Designing an antibody against an Aquiluna NIPSNAP domain

How can an antibody grip a surface where carboxylates lie among oily side chains? Covering nonpolar groups is generally favorable, but covering a charge is costly unless a polar partner replaces its water. That is the problem posed by this site on a NIPSNAP domain-containing protein from Aquiluna.

The target sequence: MRTFQLRRYDIAEGKMPEFTAWLDQTLIPVRKQFGFQIEFRLIETKANRFIWCVSLPGDEAEFLKVQDAYAASAERAAAFESFPECIESSEIGFVEALDLSK

The starting antibody Fv: VH: EVQLVESGGGLVQPGGSLRLSCAASGFTLSDYAMHWVRQAPGKGLEWVASITRRGKKTYYADSVKGRFTISADTSKNTAYLQMNSLRAEDTAVYYCARDKYVGFFFSTPAYWGQGTLVTVSS VL: DIQMTQSPSSLSASVGDRVTITCRASQSNYSSLAWYQQKPGKAPKLLIYSGILLQSGVPSRFSGSRSGTDFTLTISSLQPEDFATYYCQQSSNTRMTFGQGTKVEIK

This is the structural model for those sequences.
Amino acid sequence: MRTFQLRRYDIAEGKMPEFTAWLDQTLIPVRKQFGFQIEFRLIETKANRFIWCVSLPGDEAEFLKVQDAYAASAERAAAFESFPECIESSEIGFVEALDLSK
Amino acid sequence: EVQLVESGGGLVQPGGSLRLSCAASGFTLSDYAMHWVRQAPGKGLEWVASITRRGKKTYYADSVKGRFTISADTSKNTAYLQMNSLRAEDTAVYYCARDKYVGFFFSTPAYWGQGTLVTVSS
Amino acid sequence: DIQMTQSPSSLSASVGDRVTITCRASQSNYSSLAWYQQKPGKAPKLLIYSGILLQSGVPSRFSGSRSGTDFTLTISSLQPEDFATYYCQQSSNTRMTFGQGTKVEIK
Repeated sequence: MRTFQLRRYDIAEGKMPEFTAWLDQTLIPVRKQFGFQIEFRLIETKANRFIWCVSLPGDEAEFLKVQDAYAASAERAAAFESFPECIESSEIGFVEALDLSK
Repeated sequence: EVQLVESGGGLVQPGGSLRLSCAASGFTLSDYAMHWVRQAPGKGLEWVASITRRGKKTYYADSVKGRFTISADTSKNTAYLQMNSLRAEDTAVYYCARDKYVGFFFSTPAYWGQGTLVTVSS
Repeated sequence: DIQMTQSPSSLSASVGDRVTITCRASQSNYSSLAWYQQKPGKAPKLLIYSGILLQSGVPSRFSGSRSGTDFTLTISSLQPEDFATYYCQQSSNTRMTFGQGTKVEIK
């Protein structure tokens, strides 16, 4: 069983390249160190919106405990020191993955 | 043991200034996000300002932006709230709090001081 | 900013009662949710973080749950020390907001 968290961000105009570079080079490695699997990353070009999904083994309570450790970590704090300050709004929630037989 | 002690509150005239202090012990203040949260008499809690790990970023509620400045002095392990152009509606108990986390997205004030009263009255 | 609306604003209860307090977010755009207890003249105390996780040292009679934008704090069997005001709090990005509070009084 895995728990999936969908993350949707409205990115400031002109900042998508900086954001994706920072995410890929700096934040995602820290997420992986804590065991997060990155399911996908998408750009919704017309809306300048970034959409991505992370997952962890176990149920929602187990996910939140790992997220708590990650959120409190020095590694995450260090990653955010170079955050480009480009997220204007966000929508974050748990989602259910449908079985696609793949 | 994590402890936070606020000081610097008092009576001040409208338009005046005060500086609140939040002395931390049992942890290194610059390793965590710190917050100021206020509570007007008989009212609820209102977030005022935050400073992230190592003081890299500061954030303010719209009601205080431009008038209040949050800061930290690592050598004294102390956070501050400089309050300028004070108004009657700023009258409140001011709490400092250490976040459960180190900043961004997960702000959860977890360890709180006892509060210091600021009264703005002519 | 996300508005947090608590209900009820106050309630009267007896020791041993099951108490439920609800907090509704104006939108789902938030990263975390917490519940706090505050007694008169004291600072708030963190009870529940991430909507459902119990803070260390908090009695297991406290629990949190979530359904969409509705969040519930439940006290399964009210104790004398639980008469207090309770606040929900959300954070998203760099900002946080609190609900207006729910006062739990002795009946």

Numbering is sequential along each chain. Every structure and binding effect here is a computational prediction, not a measurement.

We begin with light-chain p.Asn29Ile + p.Leu53Glu. Asn29 hydrogen-bonds to the backbone of target Ser90, and Leu53 lies against target Leu64 and Lys65. The way I read the prediction, the pair is a large loss for binding. No reliable pose emerges, so the cause is uncertain, though losing a polar anchor or putting charge beside a leucine could contribute.

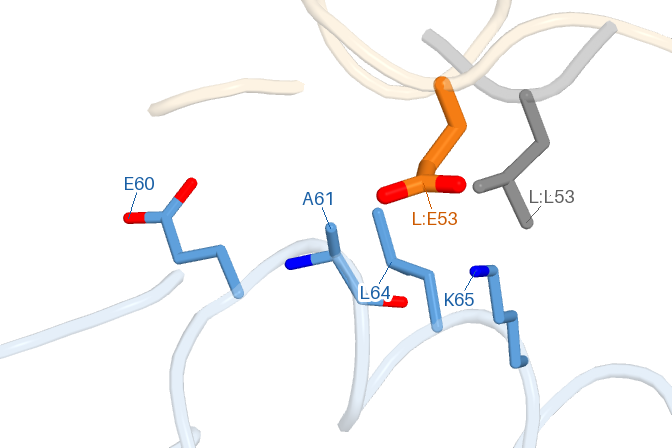
Light-chain p.Leu53Glu with target Glu60, Ala61, Leu64 and Lys65, showing the old side chain in gray, the new in orange and the target in blue. Each close-up shows one of several predicted models, with close polar atoms joined by dashes; some don't hold up in repeat predictions, and the text doesn't count them.

Next comes light-chain p.Ser31Tyr, where the serine only grazes target Ile92. With it introduced, predicted affinity rises, and this becomes the running best. Tyr31 packs against Ile92, probably helped by its longer reach. The pose also shifts, and heavy-chain Arg53 gains a salt bridge to target Glu85 and a hydrogen bond to the Phe80 backbone, so the benefit may be partly indirect.

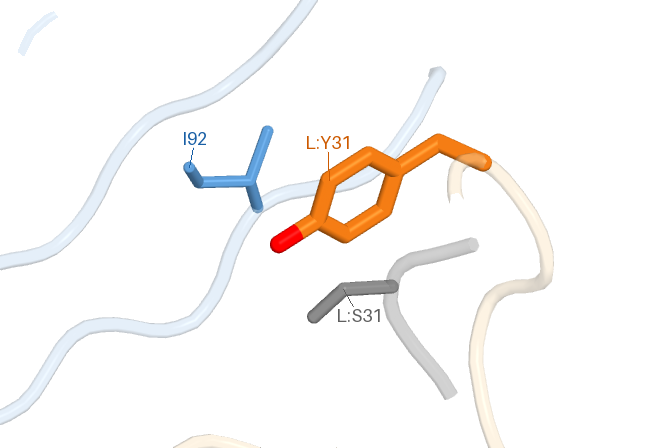
Light-chain p.Ser31Tyr with target Ile92, the old binder superposed on the new pose.

Round three combines heavy-chain p.Tyr101His + light-chain p.Tyr49His. Both tyrosines hydrogen-bond to target Asp68, and Tyr101 also covers target Ala71 and Ala72. With these in place, the modelled binder falls far short of the running best. His101 preserves its contacts, but His49 hardly reaches Asp68, and heavy-chain salt bridges to target Glu85 and Glu88 disappear. The shorter ring at 49 is a plausible, unproven cause.

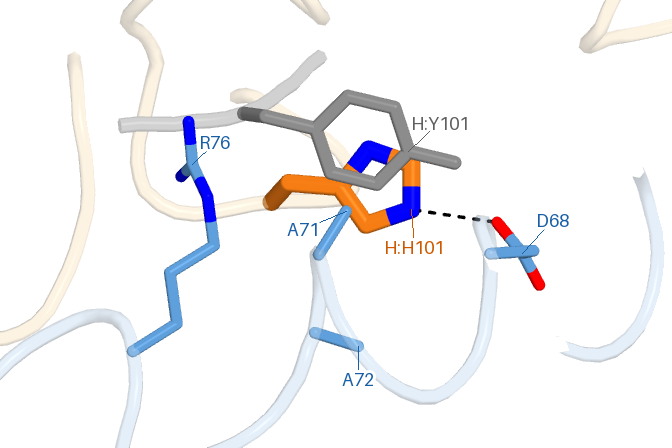
Heavy-chain p.Tyr101His with target Asp68, Ala71, Ala72 and Arg76.

Heavy-chain p.Tyr101Phe + p.Phe104Leu removes a hydroxyl that binds target Asp68 and a ring resting on target Phe80, Phe83 and Ile87. In comparison to the running best, this binder shows a large predicted loss of affinity. It has no dependable pose. Phenylalanine cannot hydrogen-bond to the aspartate, which may matter, but the leucine could share the blame.

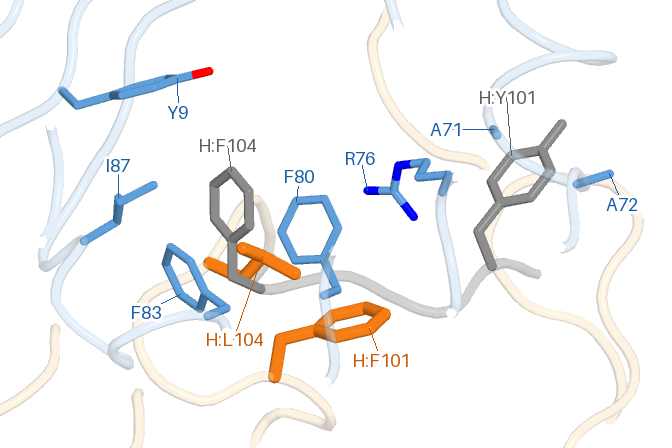
Heavy-chain p.Tyr101Phe + p.Phe104Leu with target Ala71, Ala72, Phe80, Phe83 and Ile87.

Light-chain p.Tyr49Thr + p.Ile52Val shortens the residues touching target Asp68 and target Ala61 and Leu64, respectively. Probably, going by the model, this leaves the binder binding less tightly. Both new side chains barely meet the target, suggesting that similar chemistry is insufficient without reach.

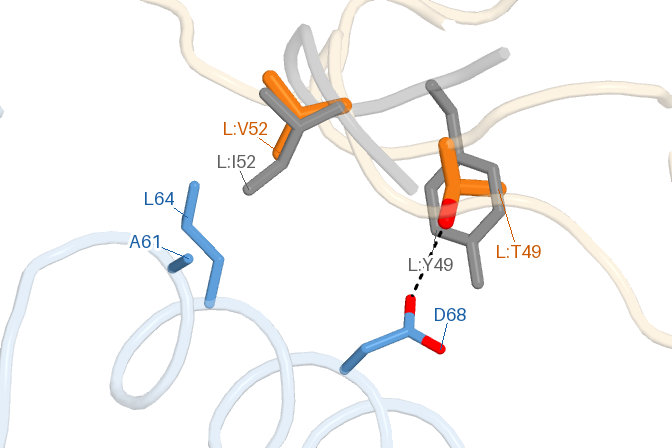
Light-chain p.Tyr49Thr + p.Ile52Val with target Ala61, Leu64 and Asp68.

Heavy-chain p.Tyr101Thr + light-chain p.Tyr31Ser removes one ring from target Asp68, Ala71 and Ala72 and another from target Ile92. The computed result is much weaker binding. The model finds no convincing pose. Threonine's hydroxyl may sit too near the backbone to serve, but this round also undoes an earlier gain.

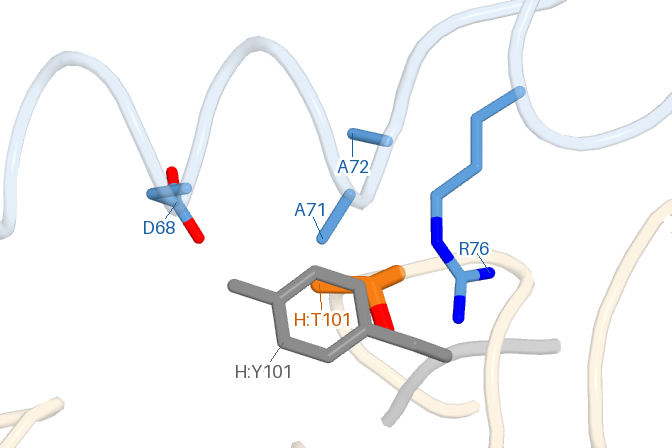
Heavy-chain p.Tyr101Thr with target Asp68, Ala71, Ala72 and Arg76.

Now take light-chain p.Ser50Gly + p.Asn93Leu. Ser50 brushes target Leu64, while Asn93 hydrogen-bonds to target Ser90 and its backbone. As I read the prediction, this is a major loss for binding. Leu93 packs on target Tyr9, Ser90 and Ile92, but the pose moves and heavy-chain Arg53 loses its polar links. The new packing may not repay the lost hydrogen bonds, and glycine may loosen its loop.

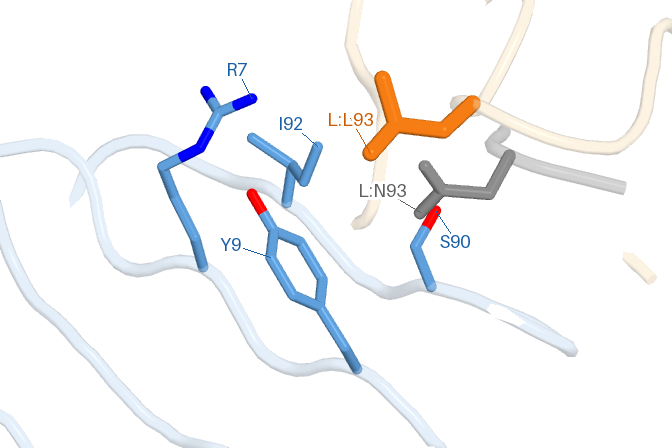
Light-chain p.Asn93Leu with target Arg7, Tyr9, Ser90 and Ile92, the old binder superposed on the new pose.

Light-chain p.Tyr49Glu alters only the framework tyrosine that packs against and hydrogen-bonds to target Asp68. With it introduced, predicted affinity falls sharply. No trustworthy pose remains. The likely reason is that a hydrogen-bond donor gives way to a carboxylate, which Asp68 would repel.

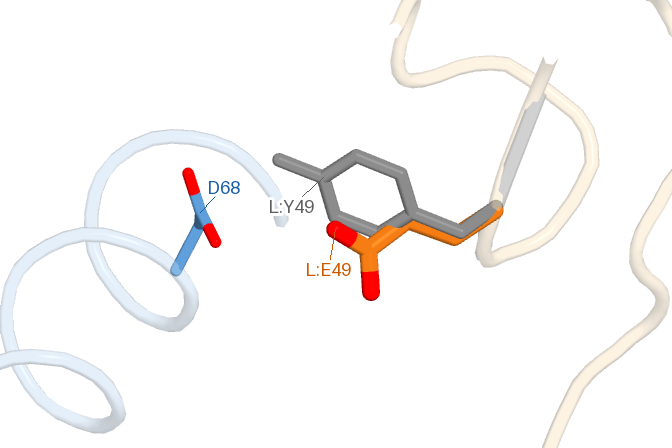
Light-chain p.Tyr49Glu with target Asp68, the variant superposed on the earlier design's pose.

In heavy-chain p.Phe104Asp + light-chain p.Asn29Trp, the phenylalanine occupies the target's Phe80, Phe83 and Ile87 patch, while the asparagine by now only skims target Ile92. With both in place, the binder is predicted to underperform the running best badly. Trp29 finds packing on target Leu6, Arg8, Gly93 and Val95, but Asp104 brings negative charge close to target Glu85. Repulsion and lost nonpolar contact plausibly outweigh that packing.

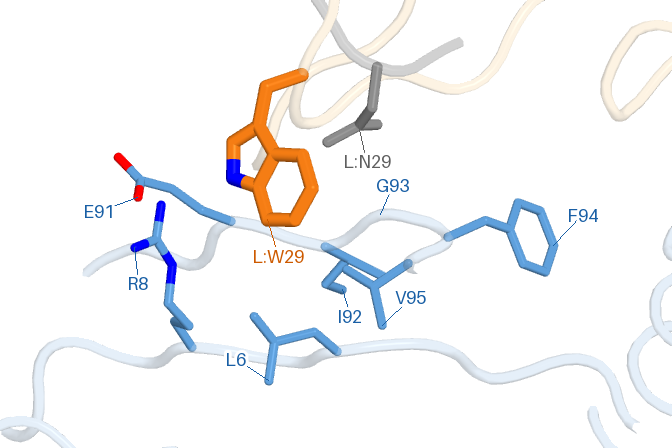
Light-chain p.Asn29Trp with target Leu6, Arg8, Gly93 and Val95.

Round ten tests heavy-chain p.Arg54Lys + p.Val102Pro. Arg54 lightly touches target Glu81 and Glu85, and the Val102 backbone hydrogen-bonds to target Arg76. Compared with the running best, this binder shows a predicted gain in affinity, and both replacements are kept. Lys54 grazes Glu85 and Pro102 retains the backbone bond, so contacts do not explain the gain. Proline may stiffen the loop in a useful shape.

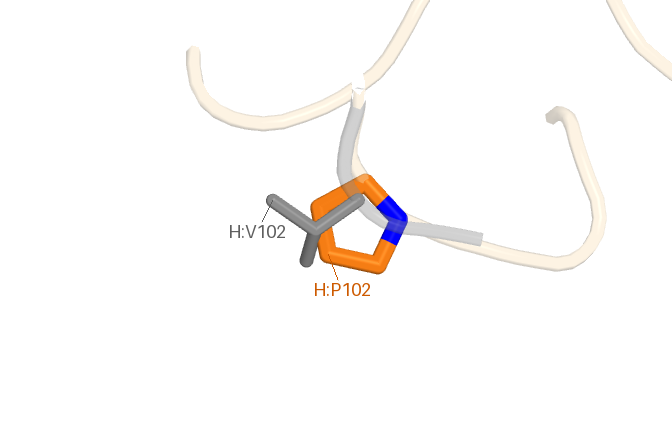
Heavy-chain p.Val102Pro, with no target residue near enough to draw.

Next is heavy-chain p.Phe104Pro + light-chain p.Ser92Tyr. Phe104 now contacts target Tyr9, Phe80, Phe83 and Ile87, whereas Ser92 has no lasting contact. The pair probably leaves the binder binding more tightly, according to the model, and is carried forward. Pro104 covers less but stays on Phe80 and Phe83, while Tyr92 packs against and hydrogen-bonds to target Glu91. The new bond, a more rigid loop or both could be responsible.

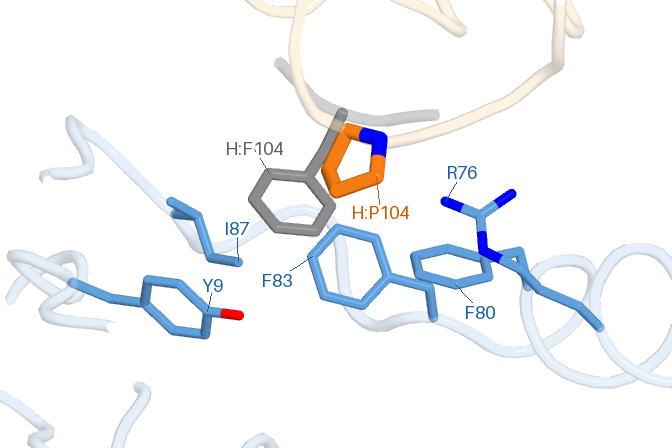
Heavy-chain p.Phe104Pro with target Tyr9, Arg76, Phe80, Phe83 and Ile87.

Light-chain p.Tyr30Phe + p.Tyr31Gln changes one tyrosine with no steady partner and another lying on target Ile92. Computed binding is essentially unaltered, and the running best stays. Phe30 meets target Phe94, while Gln31 brushes Ile92 and its surroundings. Gains and losses may cancel, or position 31 may need length more than a ring.

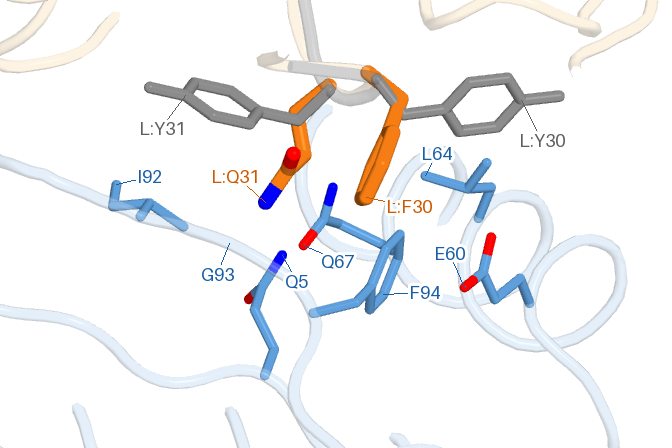
Light-chain p.Tyr30Phe + p.Tyr31Gln with target Leu64, Gln67, Ile92 and Phe94.

Heavy-chain p.Lys57Tyr replaces a lysine that forms a salt bridge with target Glu88. The way I see the prediction, this is a gain for binding, and it joins the running best. Tyr57 packs on target Ile87 and Glu88, and light-chain Thr94 gains contact with target Ser89. Broad ring contact seems worth more here than the ion pair, which must compete with water.

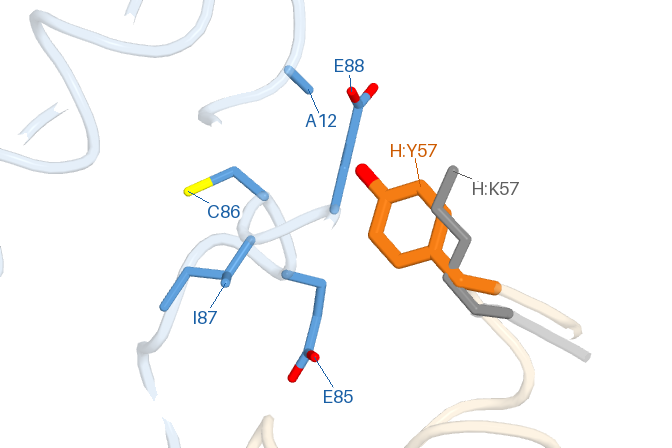
Heavy-chain p.Lys57Tyr with target Glu85, Cys86, Ile87 and Glu88.

Light-chain p.Tyr30Asp changes a residue lacking any persistent target contact. With it introduced, predicted affinity holds about steady, and the tyrosine stays. Asp30 merely grazes target Ile92, suggesting a tolerant position at the rim.

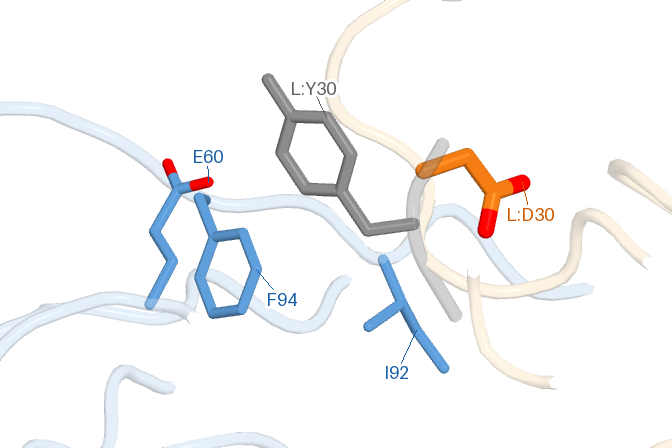
Light-chain p.Tyr30Asp with target Glu60, Ile92 and Phe94.

Heavy-chain p.Lys100Arg + light-chain p.Tyr49Lys involves two neighbors of target Asp68: Lys100 barely reaches it, and Tyr49 hydrogen-bonds to it. With these in place, the modelled binder appears to underperform the running best. Arg100 makes a salt bridge to Asp68, but Lys49 only packs there, and the pose shifts, separating heavy-chain Arg53 from target Glu85 and Phe80. Opposite charge apparently does not make up for those lost bonds.

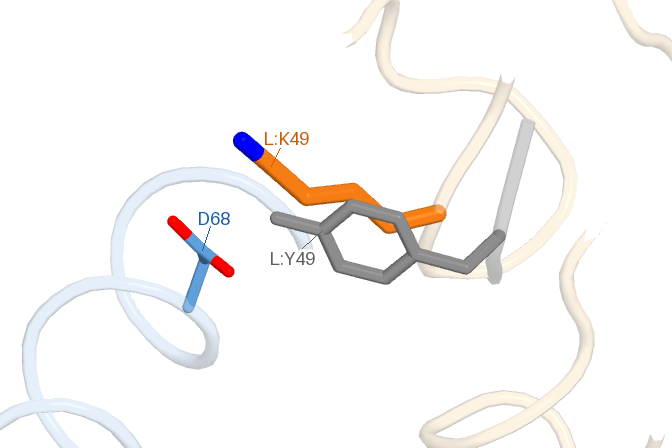
Light-chain p.Tyr49Lys with target Asp68.

The best design overall comes from round thirteen and is predicted to bind far better than the start, with a confidently modelled interface. It carries heavy-chain p.Arg54Lys + p.Lys57Tyr + p.Val102Pro + p.Phe104Pro and light-chain p.Ser31Tyr + p.Ser92Tyr.

Its sequence: VH: EVQLVESGGGLVQPGGSLRLSCAASGFTLSDYAMHWVRQAPGKGLEWVASITRKGKYTYYADSVKGRFTISADTSKNTAYLQMNSLRAEDTAVYYCARDKYPGPFFSTPAYWGQGTLVTVSS VL: DIQMTQSPSSLSASVGDRVTITCRASQSNYYSLAWYQQKPGKAPKLLIYSGILLQSGVPSRFSGSRSGTDFTLTISSLQPEDFATYYCQQSYNTRMTFGQGTKVEIK

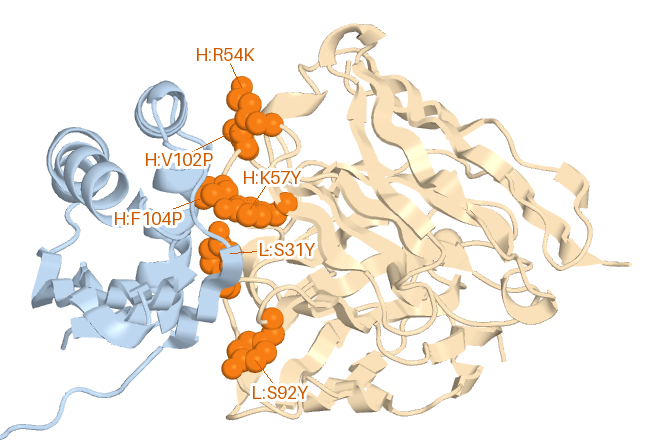
The final complex, with the target pale blue, the binder pale orange and side chains that differ from the start as orange spheres.

What, then, does this target want? The predictions favor tyrosines at light-chain 49 and heavy-chain 101, hydrogen-bonding to target Asp68. Every variant changing either fares worse, although only position 49 is tested alone. Target Glu91 suits light-chain Tyr92, and target Ile87 and Glu88 suit heavy-chain Tyr57. Heavy-chain Arg53 supplies positive charge to target Glu85.

For the nonpolar patches, the predictions favor heavy-chain Pro104 on target Phe80 and Phe83, heavy-chain Phe105 on target Tyr9 and Ile92, and light-chain Ile52 and Leu53 around target Leu64. Heavy-chain Pro102 keeps a backbone bond to target Arg76, and light-chain 30 is permissive. The predictions argue against acids near the target's Asp68 or Glu85, shorter side chains along that aspartate's helix, and probably a purely nonpolar residue at light-chain 93.